# Exploring a nanobody's interface with a nonstructural protein

Target, a nonstructural protein: MIYFIYAIYDRISGTYTEPHLEYNDGCAQRWFESILNGSKFRHSDFDLIQLGEYNVNTGALVPLKQKEVIMVGADNG

Starting nanobody (numbered sequentially, like the target): QVKLEESGGGLVQAGGSLRLSCAASGRTFSISNMGWFRQTPGKERELVAAIYVRGGTTHYADSVKGRFTISRDNAKSTVYLQMNSLKPEDTAVYYCAALDVRTLKDYWGPGTQVTVSS

Folding the sequences together gives this model.
């Protein structure tokens, strides 16, 4: 079974969150919005980034050739 | 987790100055964006100033630019808010907050009252 690997990038601080596994982009977008809605530091400075894939059966970690911006953050959640 | 405690609040005359301090305990201070928020009764907390990890970028609300300065001392795990030229409208409870950059979870202190008399 393959999960996709996501992280949230903060353009102001230049940092990535710890990685987060989701089945697809839709689930990742829902997670991203949940995280942003839970914080008073919310700004349109955050991006949802896809980093790669993780095989839960083998433990294989396969990065994307290039990181992919899935969603740009907005303060409306 | 991070535990935050504010100090330095009090009563001051308009035009005066106060310096707020926020001591953080726990191992996550150096990986947290730090901020000061304020709240008046019946309103939501508003961001006053923030200082970000890496490079020390700062942000200020328009209403406090040029009067307030945020800074951090990583060795002491402490963030400061220097408040100059205080106005009665600066009266509020001031909260220290930390945003853990790994999880984007907010952590909050209990707050300290600042009262500016005219």
């Amino acid at each position: 079974m393959i999960y996709f690997i996501y992280a949230i990038y903060d353009r102001i601080s230049g940092t990535y969150t710890e990685p987060h596994l989701e089945y697809n982009d839709g689930c990742a977008q829902r997670w991203f919005e949940s995280i942003l809605n839970g914080s008073k530091f919310r700004h349109s400075d955050f991006d949802l980034i896809q980093l790669g894939e993780y095989n839960v059966n083998t433990g294989a970690l396969v990065p994307l050739k290039q990181k992919e911006v899935i969603m740009v953050g907005a303060d409306n959640g | 987790q991070v535990k935050l405690e504010e100090s330095g609040g009090g009563l001051v005359q308009a035009g005066g100055s106060l310096r707020l301090s926020c001591a953080a305990s726990g191992r996550t201070f150096s990986i947290s964006n730090m901020g000061w928020f304020r709240q008046t009764p019946g309103k939501e907390r508003e961001l006053v100033a923030a200082i970000y990890v890496r490079g020390g970028t700062t942000h200020y609300a328009d209403s406090v630019k040029g009067r307030f300065t945020i800074s951090r001392d990583n060795a002491k795990s402490t963030v400061y808010l220097q408040m100059n030229s205080l106005k009665p409208e600066d009266t509020a409870v001031y909260y220290c907050a930390a945003l853990d950059v790994r999880t984007l979870k907010d952590y909050w202190g209990p707050g300290t009252q600042v009262t500016v008399s005219s």

All structures and binding changes here come from computation rather than laboratory measurement.

## Round 1: Y52E

What happens when glutamate replaces the CDR2 tyrosine?

Prediction: Y52E is expected to reduce affinity. Binder Tyr52 rests against target Ile12, and a charged group is plausibly a poorer partner for that hydrophobic side chain. The variant has no reliable pose to confirm this.

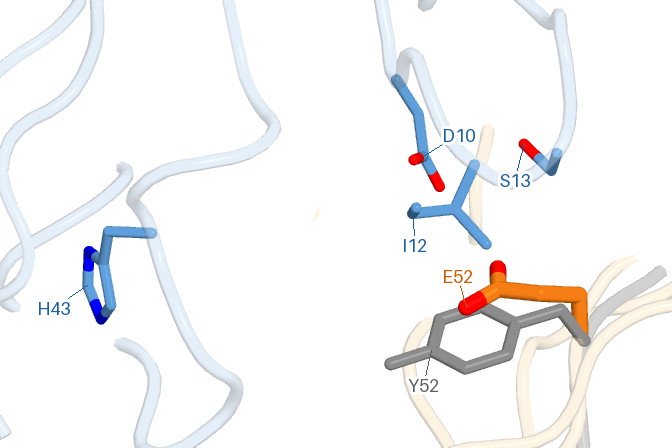
Y52E, with the old side chain gray, the new one orange, and target Asp10, Ile12, Ser13 and His43 blue. Here and below, any dashes link polar atoms that lie close in one sampled model; the description keeps to bonds found in a majority of the models.

## Round 2: Y52L

How does leucine fare at the same position?

Prediction: The calculation strongly disfavors Y52L, leaving its placement uncertain. Hydrophobicity alone seems insufficient beside target Ile12, so shape may matter too.

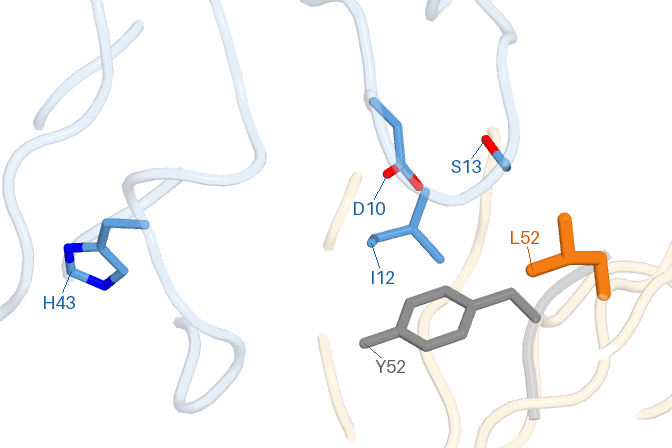
Y52L near target Asp10, Ile12, Ser13 and His43.

## Round 3: G35D and R102H

What about aspartate in CDR1 with histidine in CDR3?

Prediction: This pair is expected to reduce affinity sharply. In the reference, still the starting design, Gly35 grazes target Phe41, and binder Arg102 shares a backbone-to-backbone hydrogen bond with target Glu18. Burying a charge beside the ring could be costly, though the new contacts are unresolved.

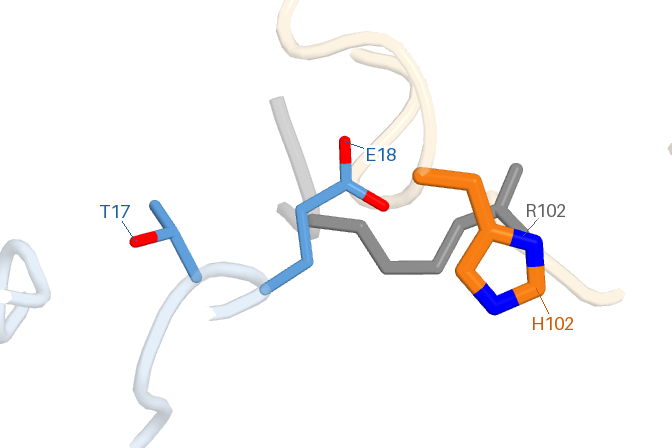
R102H overlaid on the reference pose, with target Thr17 and Glu18.

## Round 4: L99W and D106S

Does CDR3 suit one larger and one smaller side chain?

Prediction: The combination is heavily disfavored, with no dependable pose. Binder Leu99 and Asp106 originally flank target Phe41, and the aspartate hydrogen-bonds to target Ser39 and the Lys40 backbone. Tryptophan may crowd the ring, or serine may fall short of those polar partners.

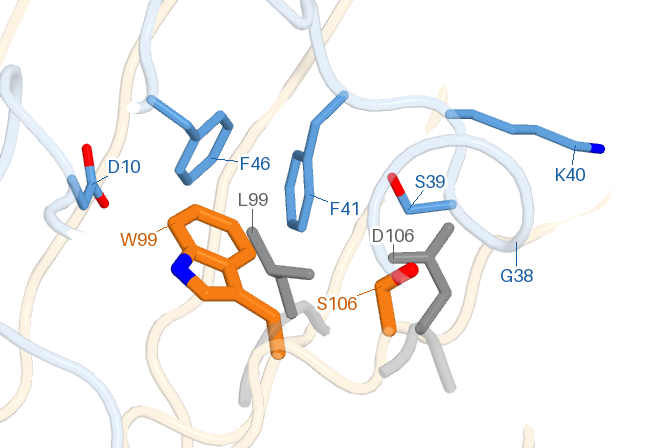
L99W and D106S around target Ser39, Lys40, Phe41 and Phe46.

## Round 5: G35F and V53W

What do aromatic rings in CDR1 and CDR2 bring?

Prediction: A large drop in affinity is expected. Binder Gly35 only brushes target Phe41, as binder Val53 does target Ser13 and Thr15. Light contact need not mean room for a ring, although no trustworthy pose emerges to show a clash.

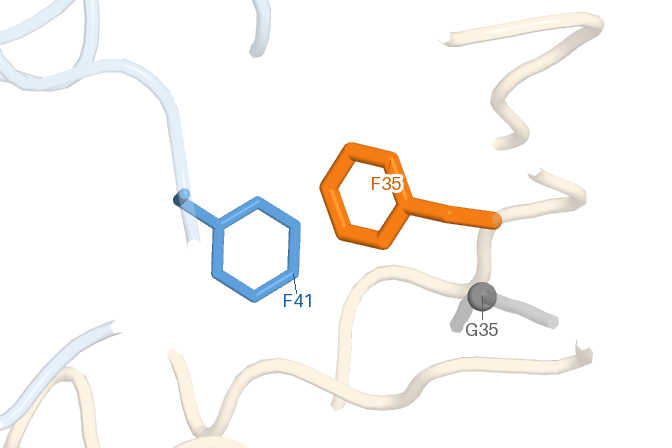
G35F beside target Phe41.

## Round 6: A98R and L104W

How does enlarging two CDR3 residues play out?

Prediction: The calculation strongly disfavors the pair and cannot place it reliably. Binder Ala98 skims target Phe41, while binder Leu104 nestles among target Ile8, Thr17, Ile35 and Phe46. Tryptophan might overfill this largely hydrophobic patch, or arginine might disturb the loop.

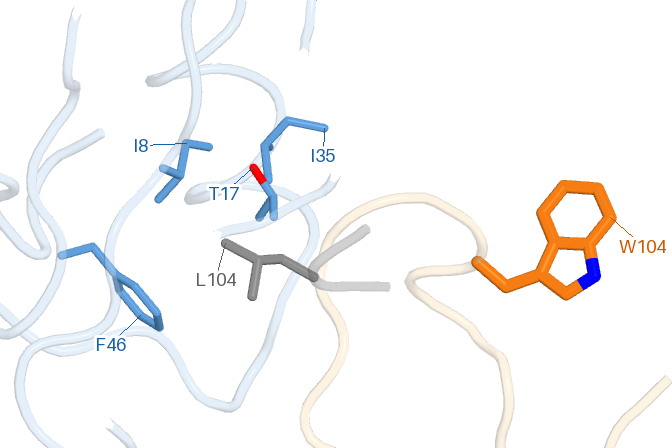
L104W overlaid on the reference pose, with target Ile8, Thr17, Ile35 and Phe46.

## Round 7: N33H and H59R

What follows from histidine in CDR1 and arginine in CDR2?

Prediction: Together they are expected to enhance affinity, and this becomes the reference. Binder His33 keeps asparagine's hydrogen bond to target Asp10. Binder position 59, previously without a steady partner, now forms a salt bridge with target Asp45 and lies against target Arg42 despite their like charges. Arginine's reach may help, but neither replacement is tested alone.

Elsewhere, binder Leu99 gains contact with target Phe46. Binder Arg54 loses its hydrogen bond to the target's Gly14 backbone, and binder Thr57 loses its packing against target Ile12.

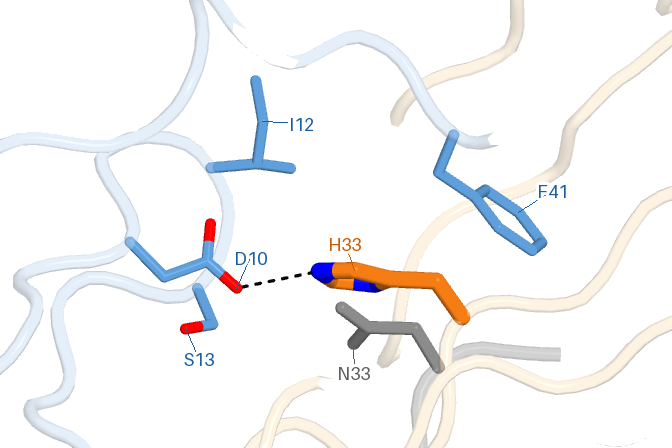
N33H with target Asp10, Ile12, Ser13 and Phe41.

## Round 8: Y52E

How does glutamate at 52 behave in the new reference?

Prediction: Y52E is disfavored by the calculation. Glutamate still lies against target Ile12, but presumably offers it less nonpolar surface than tyrosine does.

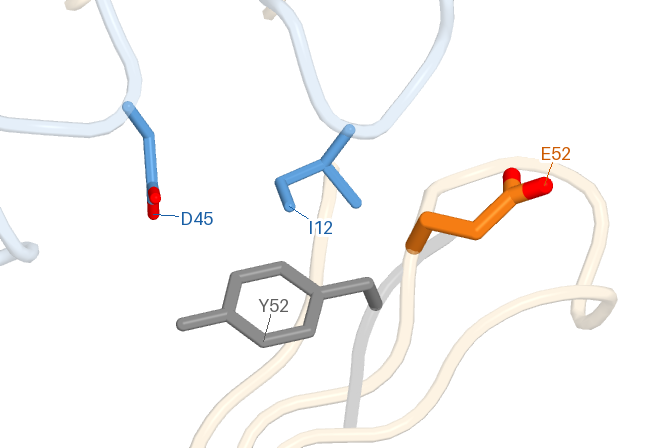
Y52E with target Ile12 and Asp45.

## Round 9: R59H and T103M

What if position 59 returns to histidine while CDR3 takes a methionine?

Prediction: Affinity is expected to fall steeply. Binder His59 hydrogen-bonds to target Arg42 but lacks arginine's packing there and its salt bridge to target Asp45. Binder Thr103 lightly touches target Thr17, Glu18 and Ile35, whereas methionine grazes only Glu18. Either replacement could be responsible.

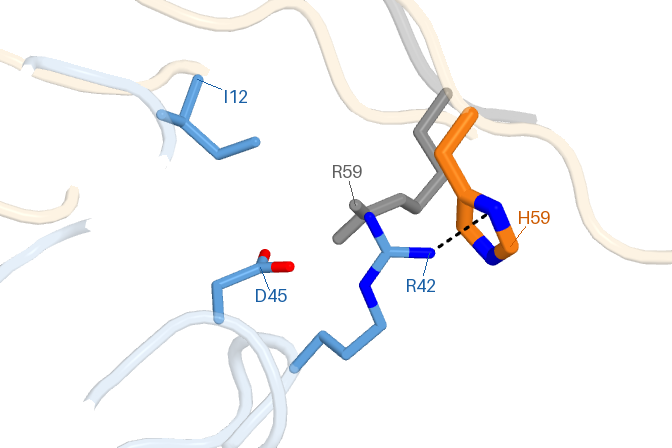
R59H with target Ile12, Arg42 and Asp45.

## Round 10: V53R and D106E

How do arginine in CDR2 and a longer acid in CDR3 compare with the reference?

Prediction: They are strongly disfavored, and their contacts remain uncertain. Binder Val53 hardly meets target Ser13, but binder Asp106 engages target Ser39, Lys40 and Phe41. Glutamate preserves the charge, yet its extra carbon could misalign the hydrogen bonds. The arginine may also contribute.

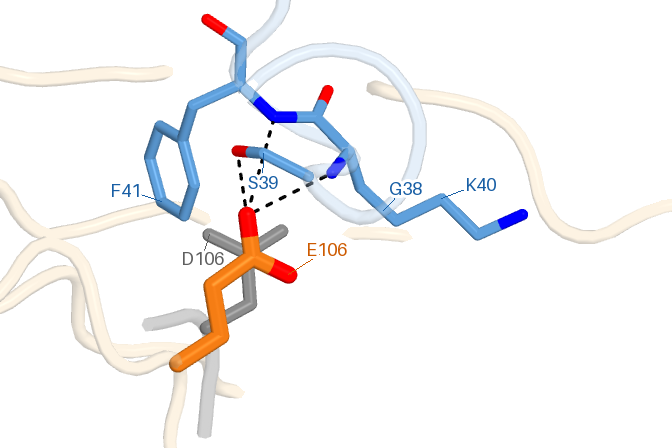
D106E beside target Gly38, Ser39, Lys40 and Phe41.

## Round 11: L99Q

Does a polar side chain suit CDR3 position 99?

Prediction: L99Q is favored by the calculation and joins the reference. Glutamine gives up leucine's contact with target Phe46, stays against target Phe41 and adds a hydrogen bond to target Ser39. Its carbon stem and amide tip appear to suit this mixed surface.

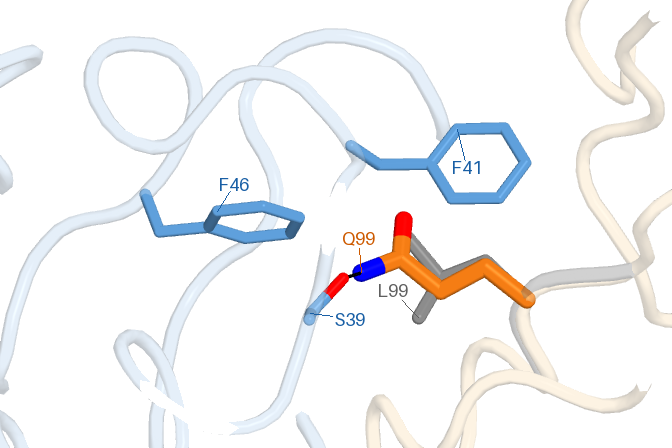
L99Q with target Ser39, Phe41 and Phe46.

## Round 12: G35P and R54N

What comes of proline in CDR1 and asparagine in CDR2?

Prediction: The pair is expected to reduce affinity greatly. Binder Pro35 presses on target Phe41, which glycine only grazes. Binder Asn54 hydrogen-bonds to the target's Ser13 backbone, replacing arginine's faint contacts. Binder His33 and Tyr52 also gain contacts, with target Ser13 and Phe41 respectively.

However, binder Phe37, Ala97 and Asp106 all lose their packing against target Phe41. Disrupting that cradle may outweigh the additions.

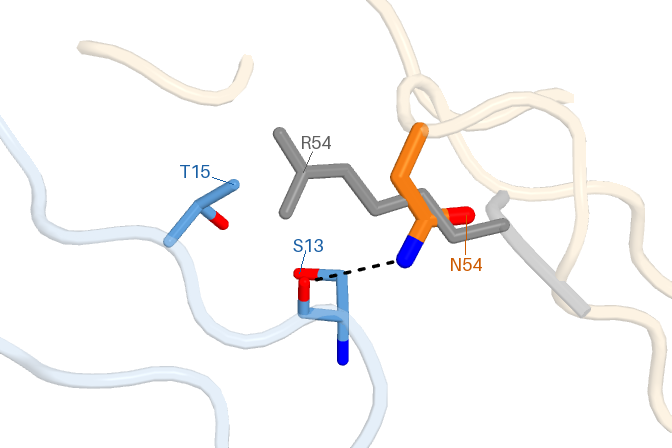
R54N with target Ser13 and Thr15.

## Round 13: L104K

Can lysine take the place of this CDR3 leucine?

Prediction: The calculation heavily disfavors L104K and finds no convincing pose. Leucine's neighbors include target Ile8, Ile35 and Phe46, which probably cannot compensate a charged amine for leaving water.

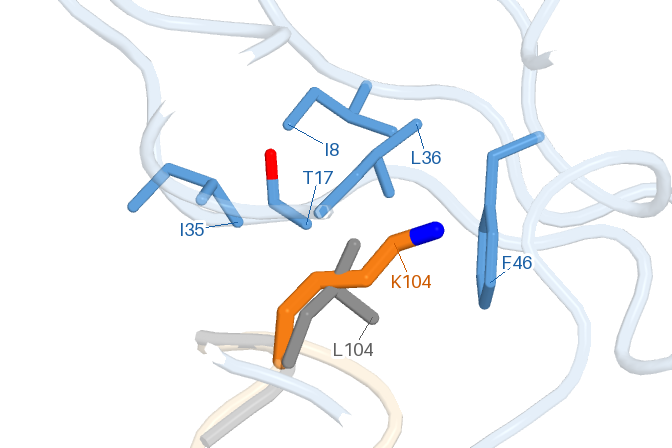
L104K overlaid on the reference pose, with target Ile8, Thr17, Ile35, Leu36 and Phe46.

## Round 14: Y52E and V101Q

What happens when glutamate at 52 comes with glutamine in CDR3?

Prediction: Enhanced affinity is expected, and both replacements enter the reference. Binder Glu52 keeps the contact with target Ile12 and adds Ser13. Where valine makes only glancing contacts, binder Gln101 lies against target Thr15 and hydrogen-bonds to the target's Tyr16 backbone.

Binder His33 and Thr57 gain packing against target Asp10 and Ile12 respectively. A salt bridge forms between binder Arg102 and target Glu18, while the one between binder Arg59 and target Asp45 disappears. Since Y52E alone is disfavored in earlier backgrounds, V101Q may drive the gain, but no variant isolates it.

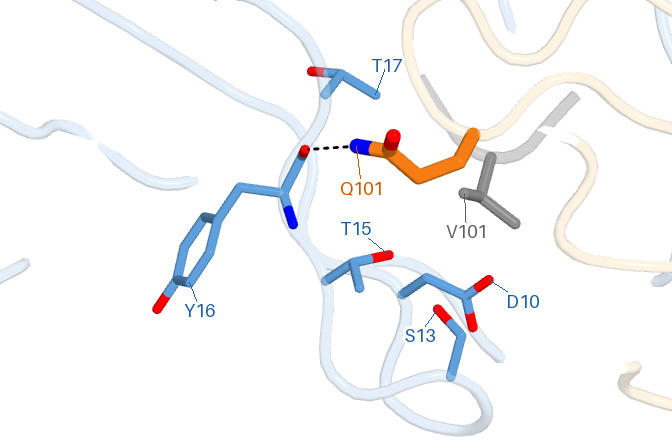
V101Q with target Asp10, Ser13, Thr15, Tyr16 and Thr17.

## Round 15: Q99L

What does restoring leucine at 99 do now?

Prediction: Expected affinity is essentially unchanged, so the reference keeps glutamine. Leucine trades the hydrogen bond to target Ser39 for contact with target Phe46. Binder Arg59 regains its salt bridge, while binder Gln101 loses its hold on target Thr15 and Tyr16. These shifts may cancel, suggesting that glutamine's earlier advantage depends on context.

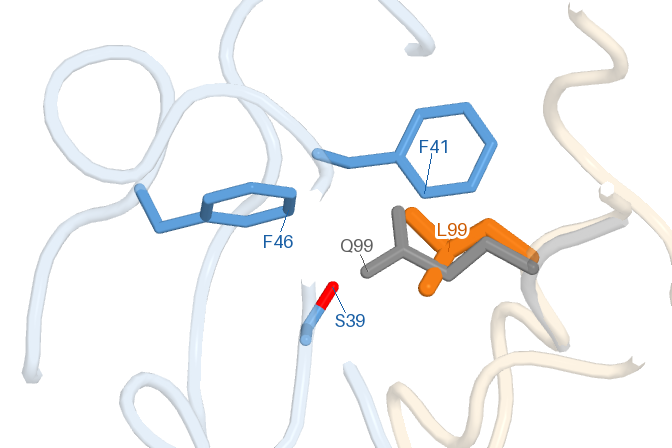
Q99L with target Ser39, Phe41 and Phe46.

## Round 16: A97V

How does valine fare at the base of CDR3?

Prediction: A97V is neither favored nor disfavored, and alanine stays. Both side chains meet target Phe41, but with valine, binder Phe37 loses that contact and binder Gln101 loses those with target Thr15 and Tyr16. The extra bulk seems merely to redistribute packing.

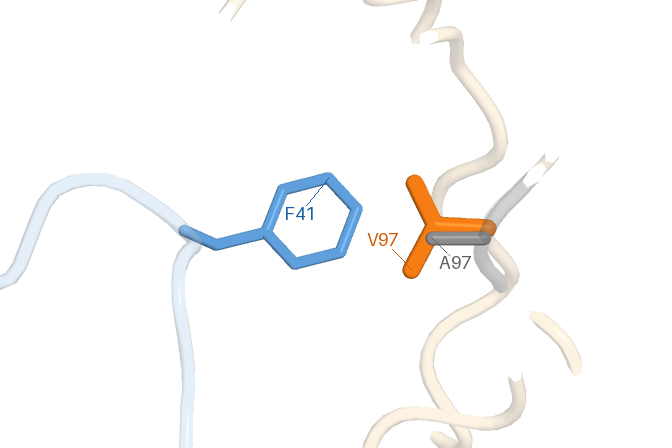
A97V beside target Phe41.

## The resulting design

The best design comes from round 14 and carries N33H, Y52E, H59R, L99Q and V101Q. The calculation strongly favors it over the start and models its interface with confidence.

Final sequence: QVKLEESGGGLVQAGGSLRLSCAASGRTFSISHMGWFRQTPGKERELVAAIEVRGGTTRYADSVKGRFTISRDNAKSTVYLQMNSLKPEDTAVYYCAAQDQRTLKDYWGPGTQVTVSS

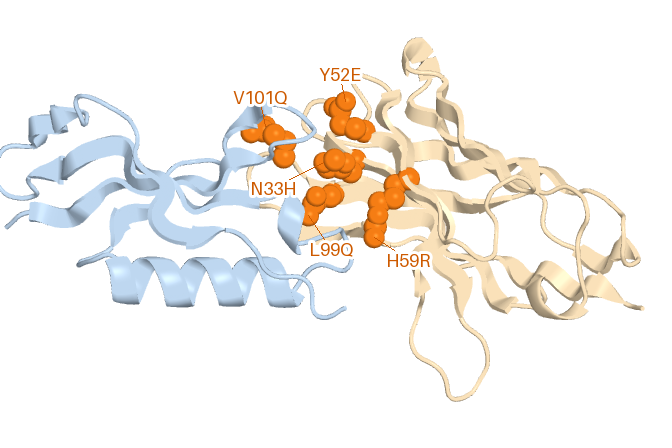
The final complex, with the target pale blue, the binder pale orange and side chains that differ from the start as orange spheres.

## What this target wants

The predictions favor a binder built around two hydrophobic sites. Target Phe41 is cradled by binder His33, Phe37, Ala97, Gln99 and Asp106, while binder Leu104 covers target Ile8, Thr17, Ile35 and Phe46. Alanine or valine serves at binder position 97, and glutamine or leucine at 99 in the final background.

Around this core, the favored design matches polar partners: binder His33 with target Asp10, binder Asp106 with target Ser39 and the Lys40 backbone, binder Gln101 with the target's Tyr16 backbone, and binder Arg102 with target Glu18. The binder's long Arg59 is favored alongside His33, and its Glu52 only when paired with Gln101.

The predictions argue against lysine at binder position 104, and against leucine or glutamate as a lone replacement at 52. Replacing binder Gly35 or Asp106, or putting tryptophan at 99 or 104, also looks risky, although that evidence comes entirely from paired replacements.